Mutating an antibody Fv against a DUF5640 domain-containing protein

The starting design is an antibody Fv modelled on a DUF5640 domain-containing protein from Lactobacillaceae, with its heavy-chain CDR-H3 loop lying across the target's strands and its light chain alongside.

Target sequence: MRLKELAVGVAATAMLGAGFVSGAQQVSAAAWHKGSPKLFIGTWKSDGYPLYKFTANKITVYGKGGGTSKAMYKYLGHKKYTVKYKVQGYHYKETFTYVDSHKLKGHGFNLTR

Starting design: VH: EVQLVESGGGLVQPGGSLRLSCAASGYTFSKSVINWVRQAPGKGLEWVGWIDVGTGETTYAADFKRRFTFSLDTSKSTAYLQMNSLRAEDTAVYYCAKNTVYGNIIAPGFNVWGQGTLVTVSS VL: DIQMTQSPSSLSASVGDRVTITCSASQDININLNWYQQKPGKAPKVLIYFADNLASGVPSRFSGSGSGTDFTLTISSLQPEDFATYYCQQDYNDPDTFGQGTKVEIK

All structures and binding changes here are computed predictions, not measurements. Numbering is sequential along each chain. Binder residues carry HC (heavy chain) or LC (light chain); residues without a prefix are the target's.

In CDR-H3, HC Y102 rests against S46, D47, Y49 and L51 and hydrogen-bonds to D47. HC I105 meets Y52, and HC I106 touches R2 and pairs backbones with K64. LC I31 and LC F50 lean on Y62, while LC D96 forms a salt bridge with K64. Each variant is built on and compared with the template, the best design so far, initially this one.

Q: Is predicted binding lower or higher after HC D52M/LC D96G?

A: Neither; essentially the same, so the template stays. In CDR-H2, HC M52 replaces an acid lying near the like-charged E5 and touches M1. In CDR-L3, glycine gives up the salt bridge to K64. Either both changes matter little, or a gain offsets a loss.

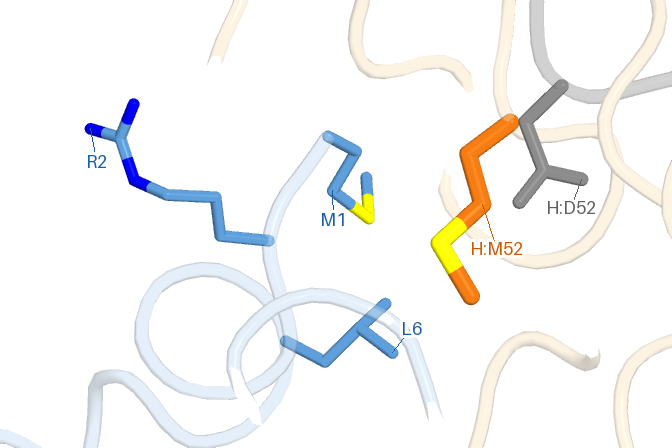
HC D52M near target M1, R2 and L6, with the old side chain gray, the new one orange and target residues blue. Here and below, any dashes link polar atoms that lie close in one sampled model; a bond that most other predictions lack is treated as absent in the text.

Q: Is HC G103F/HC I106S expected to strengthen or weaken the complex?

A: It weakens it greatly in the prediction, and is discarded. The model cannot place this variant reliably. Before, HC G103 only grazes H107 and F109, and HC I106 lies against R2 and K64. A ring replacing glycine may crowd CDR-H3, and serine removes nonpolar surface, but their effects cannot be separated.

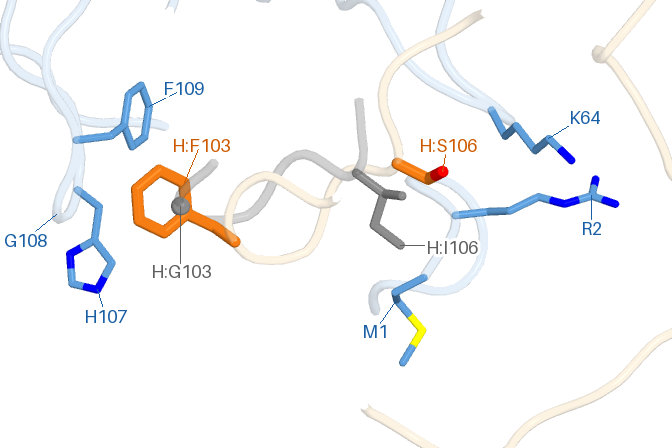
HC G103F/HC I106S with target R2, K64, H107 and F109.

Q: After HC I105M, is the binder predicted to bind more or less avidly?

A: Apparently neither, and the template stands. Isoleucine touches Y52, while the longer methionine also reaches L51, V61 and G63. This largely hydrophobic patch seems to accept either side chain without rewarding the extra reach.

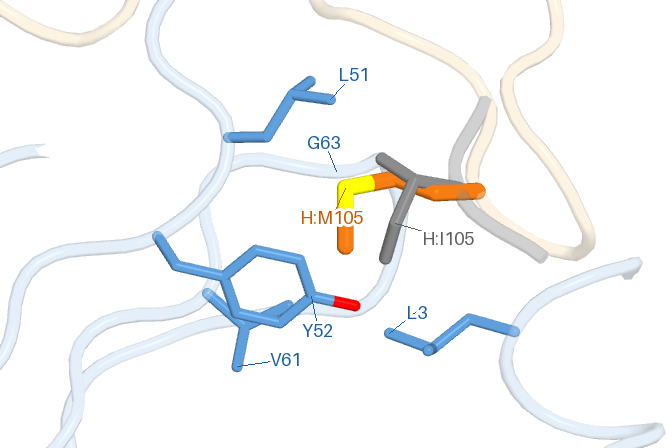
HC I105M beside target L51, Y52, V61 and G63.

Q: Does HC Y102F/LC F50M raise, lower or preserve modelled binding?

A: It preserves it, and is not adopted. HC F102 loses the hydrogen bond to D47 but still sits against S46, D47, Y49 and L51. In CDR-L2, LC M50 keeps Y62 and loses G63. The ring at HC 102 probably matters more than its hydroxyl.

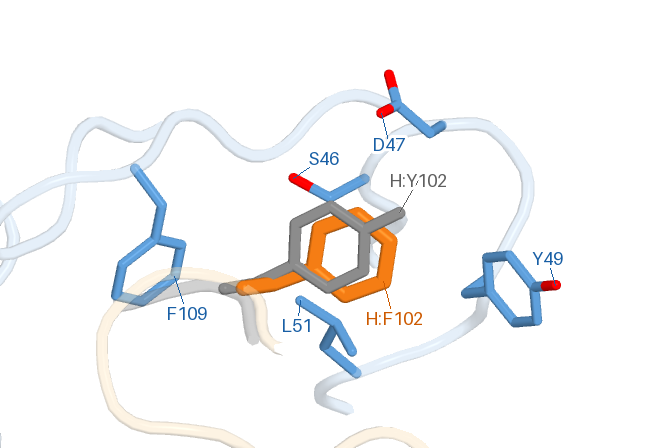
HC Y102F among target S46, D47, Y49, L51 and F109.

Q: Does HC Y102D reduce predicted affinity?

A: Yes, sharply, and the template is kept. No dependable bound arrangement emerges. Aspartate removes the ring that covers Y49 and L51 and would put a negative charge near D47; both plausibly hurt.

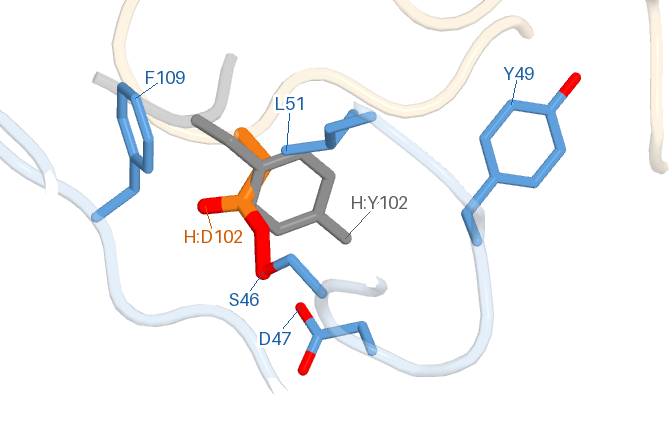
HC Y102D with target S46, D47, Y49, L51 and F109.

Q: Is the design a worse predicted binder than the template after LC N32Y/LC D94N?

A: No, it is expected to bind better and becomes the template. In CDR-L1, LC N32 brushes G66 and Q88, whereas tyrosine lightly spans V61, G63, G66 and G67. LC 94 only skims K64 before and after. HC I105 gains V61, while HC Y102 loses Y49 and LC Y92 loses close contact with Q88. A broad ring may suit the glycine-rich loop, but neither mutation can claim the gain alone.

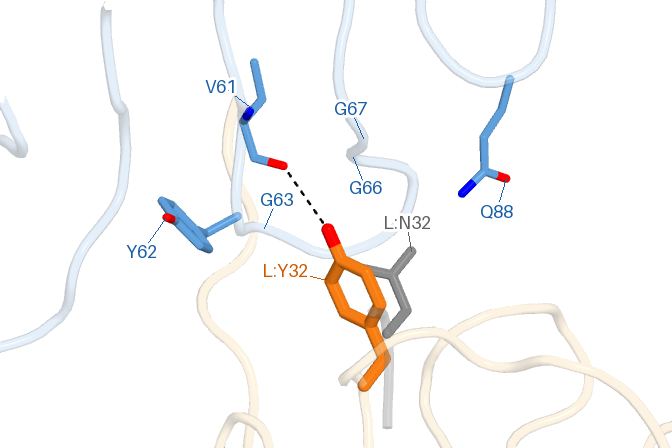
LC N32Y beside target V61, Y62, G63, G66, G67 and Q88.

Q: Is computed binding lower or higher after HC Y102F/LC Y32K?

A: Much lower, so both are dropped. HC F102 keeps most of the ring's contacts but loses the D47 hydrogen bond. LC K32 touches G66 and bonds to its backbone, so the contacts hardly explain such a fall. Since HC Y102F is tolerated in an earlier pairing, suspicion falls on the lysine, whose charge may be unwelcome near K64.

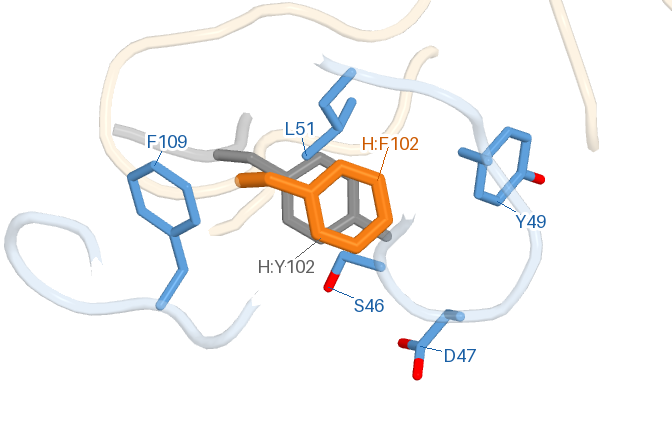
HC Y102F against target S46, D47, Y49, L51 and F109.

Q: Does HC I105S strengthen or weaken the modelled complex?

A: It weakens it severely and is set aside. HC I105 nestles against L51, Y52 and V61; with serine, the model finds no convincing fit. Given that methionine is tolerated, the likely problem is a small polar group facing a greasy patch.

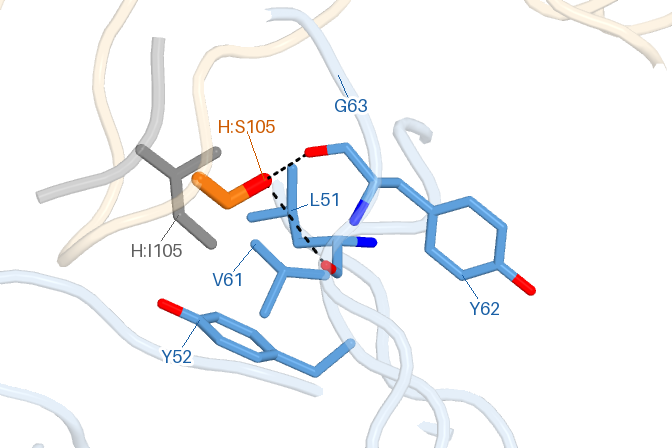
HC I105S with target L51, Y52, V61, Y62 and G63.

Q: After LC P95F, is the binder expected to bind more or less avidly?

A: More avidly, it seems, and this variant becomes the template. Neither residue at this CDR-L3 position makes lasting contact with the target. Elsewhere, the HC S30 backbone bonds to R2, HC E57 meets K4, and HC Y102 regains Y49. The effect appears indirect, perhaps through a change in loop shape or in how the two chains sit together.

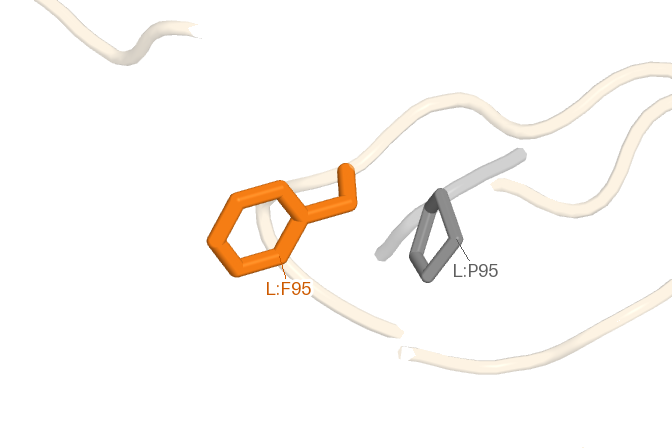
LC P95F, with no target residue close enough to be drawn.

Q: Does HC D52Y raise, lower or preserve predicted binding?

A: It lowers it, and the template holds. By now HC D52 forms a salt bridge with R2. Tyrosine finds no stable partner, the binder shifts, and HC S30, HC T55 and HC E57 lose their contacts with R2 or K4. A bulky, rigid ring may fit poorly where flexible methionine is tolerated earlier.

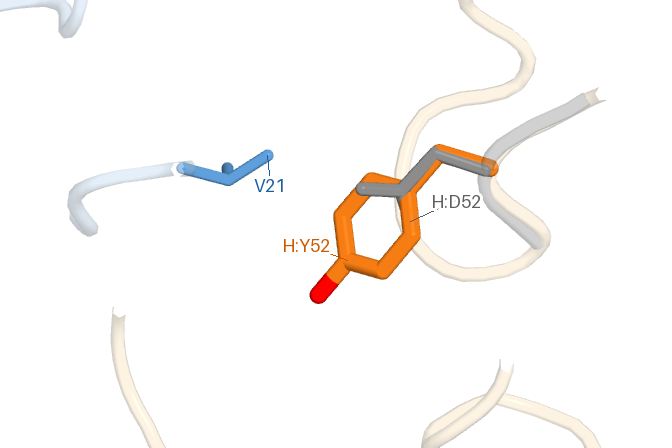
HC D52Y with target V21, the old binder overlaid on the new pose.

Q: Does HC K31E reduce the expected affinity?

A: No, it leaves it about as is, and is not kept. In CDR-H1, lysine hydrogen-bonds to the G108 backbone, which glutamate merely brushes. The HC N104 backbone gains a bond to E94. Tolerance of a charge reversal suggests that HC 31 is peripheral.

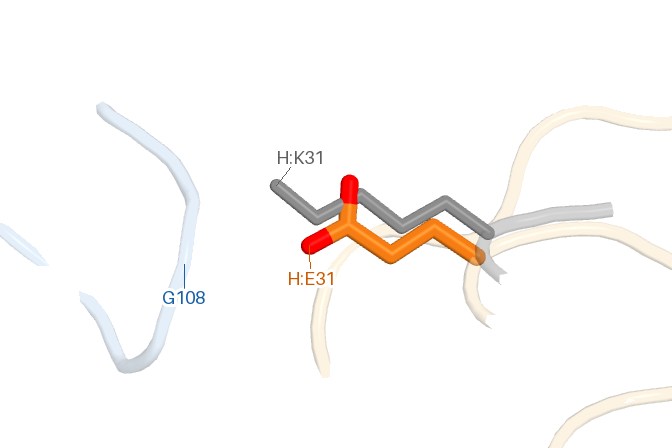
HC K31E next to target G108.

Q: Is the design predicted to be a worse binder after HC Y102N?

A: Yes, far worse, so tyrosine stays. Its contacts with S46, D47, Y49, L51 and F109 give way to a complex the model cannot settle on. Asparagine is neutral, so charge alone is unlikely to explain the aspartate result. The missing aromatic ring accounts for both.

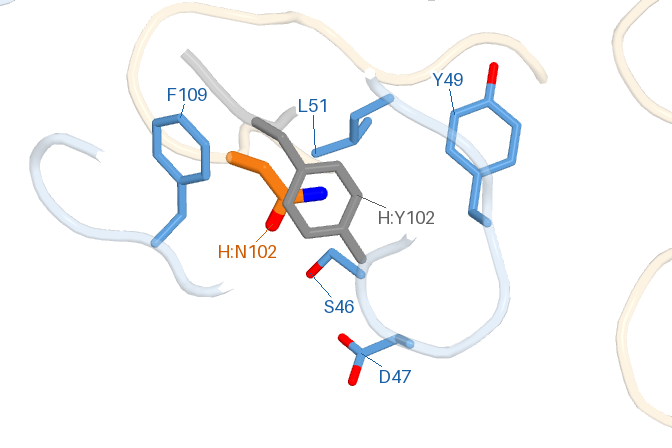
HC Y102N with target S46, D47, Y49, L51 and F109.

Q: Is modelled binding lower or higher after HC T100N/HC I105V?

A: Higher, and the pair joins the template. HC T100 has no regular target partner, while asparagine just reaches D47 and Y49. HC V105 keeps M1 and Y52 but lets go of L51 and V61, and the HC N104 backbone gains a bond to E94. A smaller, still hydrophobic residue may let CDR-H3 settle better, though either mutation could be responsible.

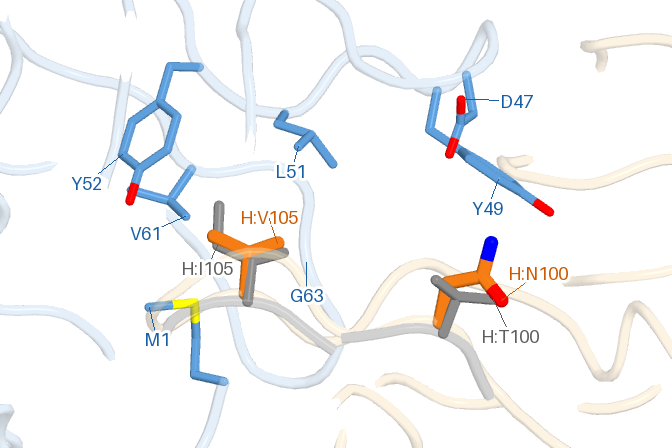
HC T100N/HC I105V with target M1, D47, Y49, L51, Y52 and V61.

Q: Does LC N93L/LC D96P strengthen or weaken the predicted complex?

A: It weakens it, and neither is retained. LC N93 bonds to K64 through its backbone and LC D96 forms a salt bridge with it; their replacements only graze it. LC D91 picks up a salt bridge to K64, but LC Y32 loses G66. Since the variant carrying LC D96G holds level, a distorted CDR-L3 is a likelier explanation than the lost charge alone.

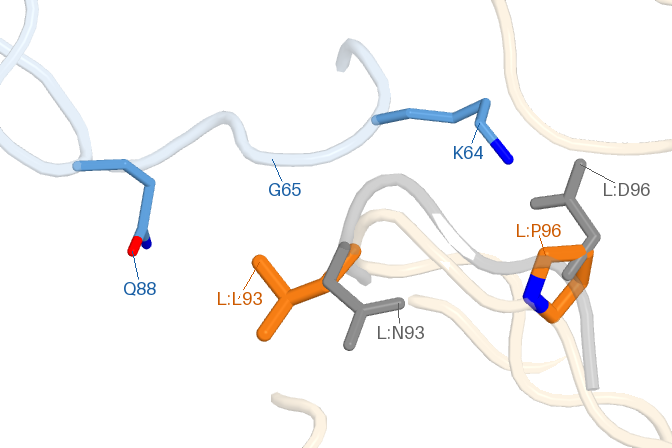
LC N93L/LC D96P near target K64, G65 and Q88.

Q: After HC A107S/LC Y32L, is the binder computed to bind more or less avidly?

A: Apparently neither, so the template is unchanged. HC 107 touches Y49 as either alanine or serine. LC Y32 bonds to the V61 backbone and lies against Y62 and G66, while leucine meets G65 instead, and LC Y92 loses its backbone bond to G65. An aromatic ring seems optional at LC 32, where an uncharged substitute fares better than the lysine variant.

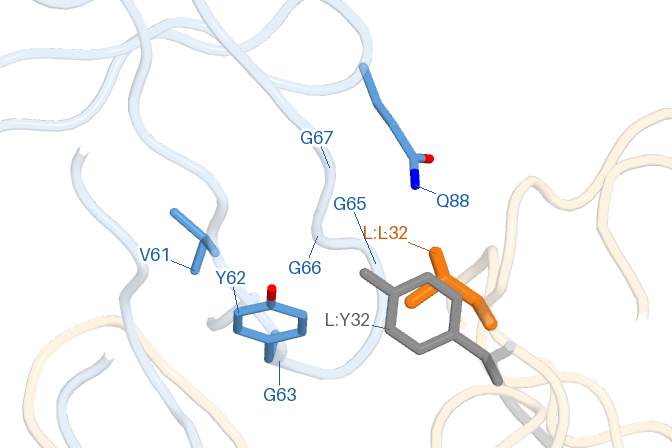
LC Y32L beside target V61, Y62, G65 and G66.

Q: Does LC I31S/LC Y49W raise, lower or preserve expected binding?

A: It preserves it, and the template remains. LC S31 gives up the contact with Y62. In the framework, LC W49 loses a hydrogen bond to the G48 backbone but stays against target Y49 and reaches P50, which LC F50 releases. This edge seems forgiving, though opposing effects could cancel.

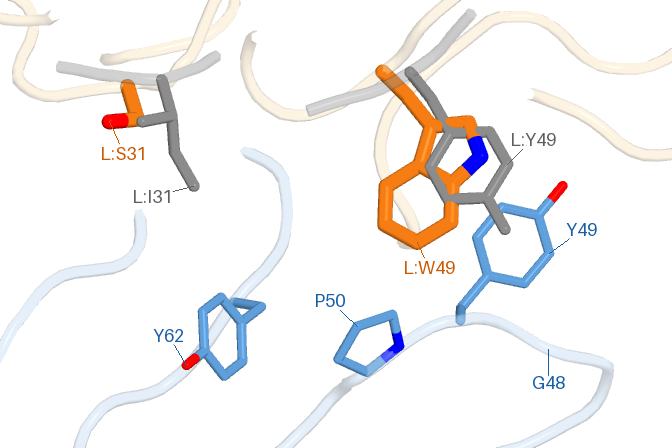
LC I31S/LC Y49W with target G48, Y49, P50 and Y62.

Q: Does HC D52K/LC N94E reduce modelled affinity?

A: No, it leaves it about level, and is not adopted. HC K52 loses the salt bridge to R2, and HC T55, HC V101 and HC N104 also lose contacts there. LC 94 trades L3 for a light touch on K64, and HC V105 regains L51. The R2 bridge looks dispensable in this pairing, supporting shape over charge as the trouble with HC D52Y.

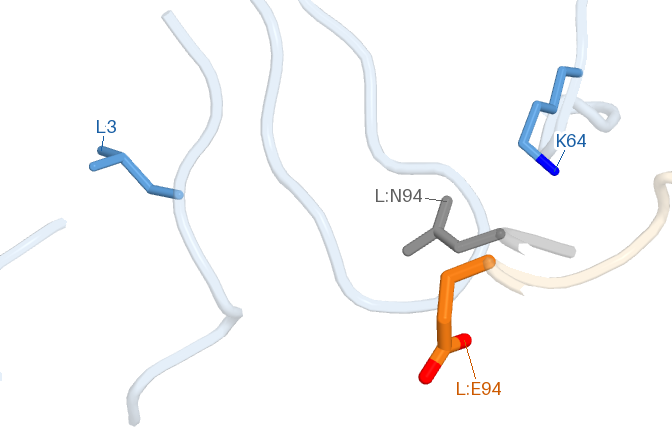
LC N94E with target L3 and K64.

The best design carries HC T100N/HC I105V and LC N32Y/LC D94N/LC P95F. Its interface is modelled with confidence, and it is predicted to bind far better than the start.

Final design: VH: EVQLVESGGGLVQPGGSLRLSCAASGYTFSKSVINWVRQAPGKGLEWVGWIDVGTGETTYAADFKRRFTFSLDTSKSTAYLQMNSLRAEDTAVYYCAKNNVYGNVIAPGFNVWGQGTLVTVSS VL: DIQMTQSPSSLSASVGDRVTITCSASQDINIYLNWYQQKPGKAPKVLIYFADNLASGVPSRFSGSGSGTDFTLTISSLQPEDFATYYCQQDYNNFDTFGQGTKVEIK

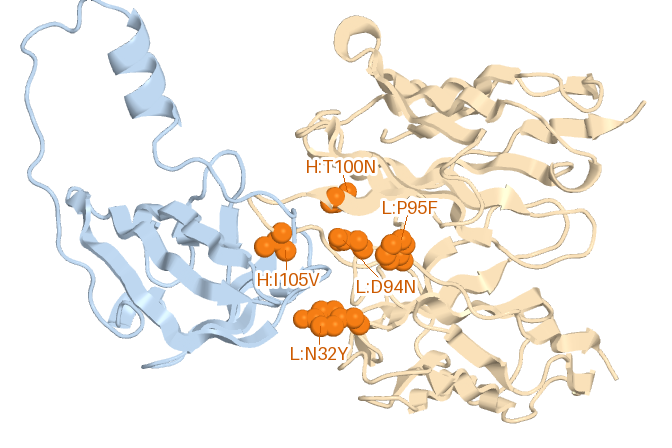
The whole final complex, with the target pale blue, the binder pale orange and side chains that differ from the start as orange spheres.

For this target, the predictions favor an interface anchored by CDR-H3. HC 102 wants an aromatic ring over S46, D47, Y49, L51 and F109, and HC 105 a hydrophobic side chain against Y52. Small polar residues at either position are the clearest thing to avoid. HC G103 and HC I106 are best left alone, although they are only changed together.

On the light chain, the predictions favor a sizeable uncharged residue at LC 32, such as tyrosine or leucine, along the V61 to G67 stretch, and phenylalanine over proline at LC 95. Lysine at LC 32, the LC N93L/LC D96P pair and tyrosine at HC 52 are disfavored. Individual salt bridges and edge hydrogen bonds appear more negotiable than the nonpolar contacts at the center.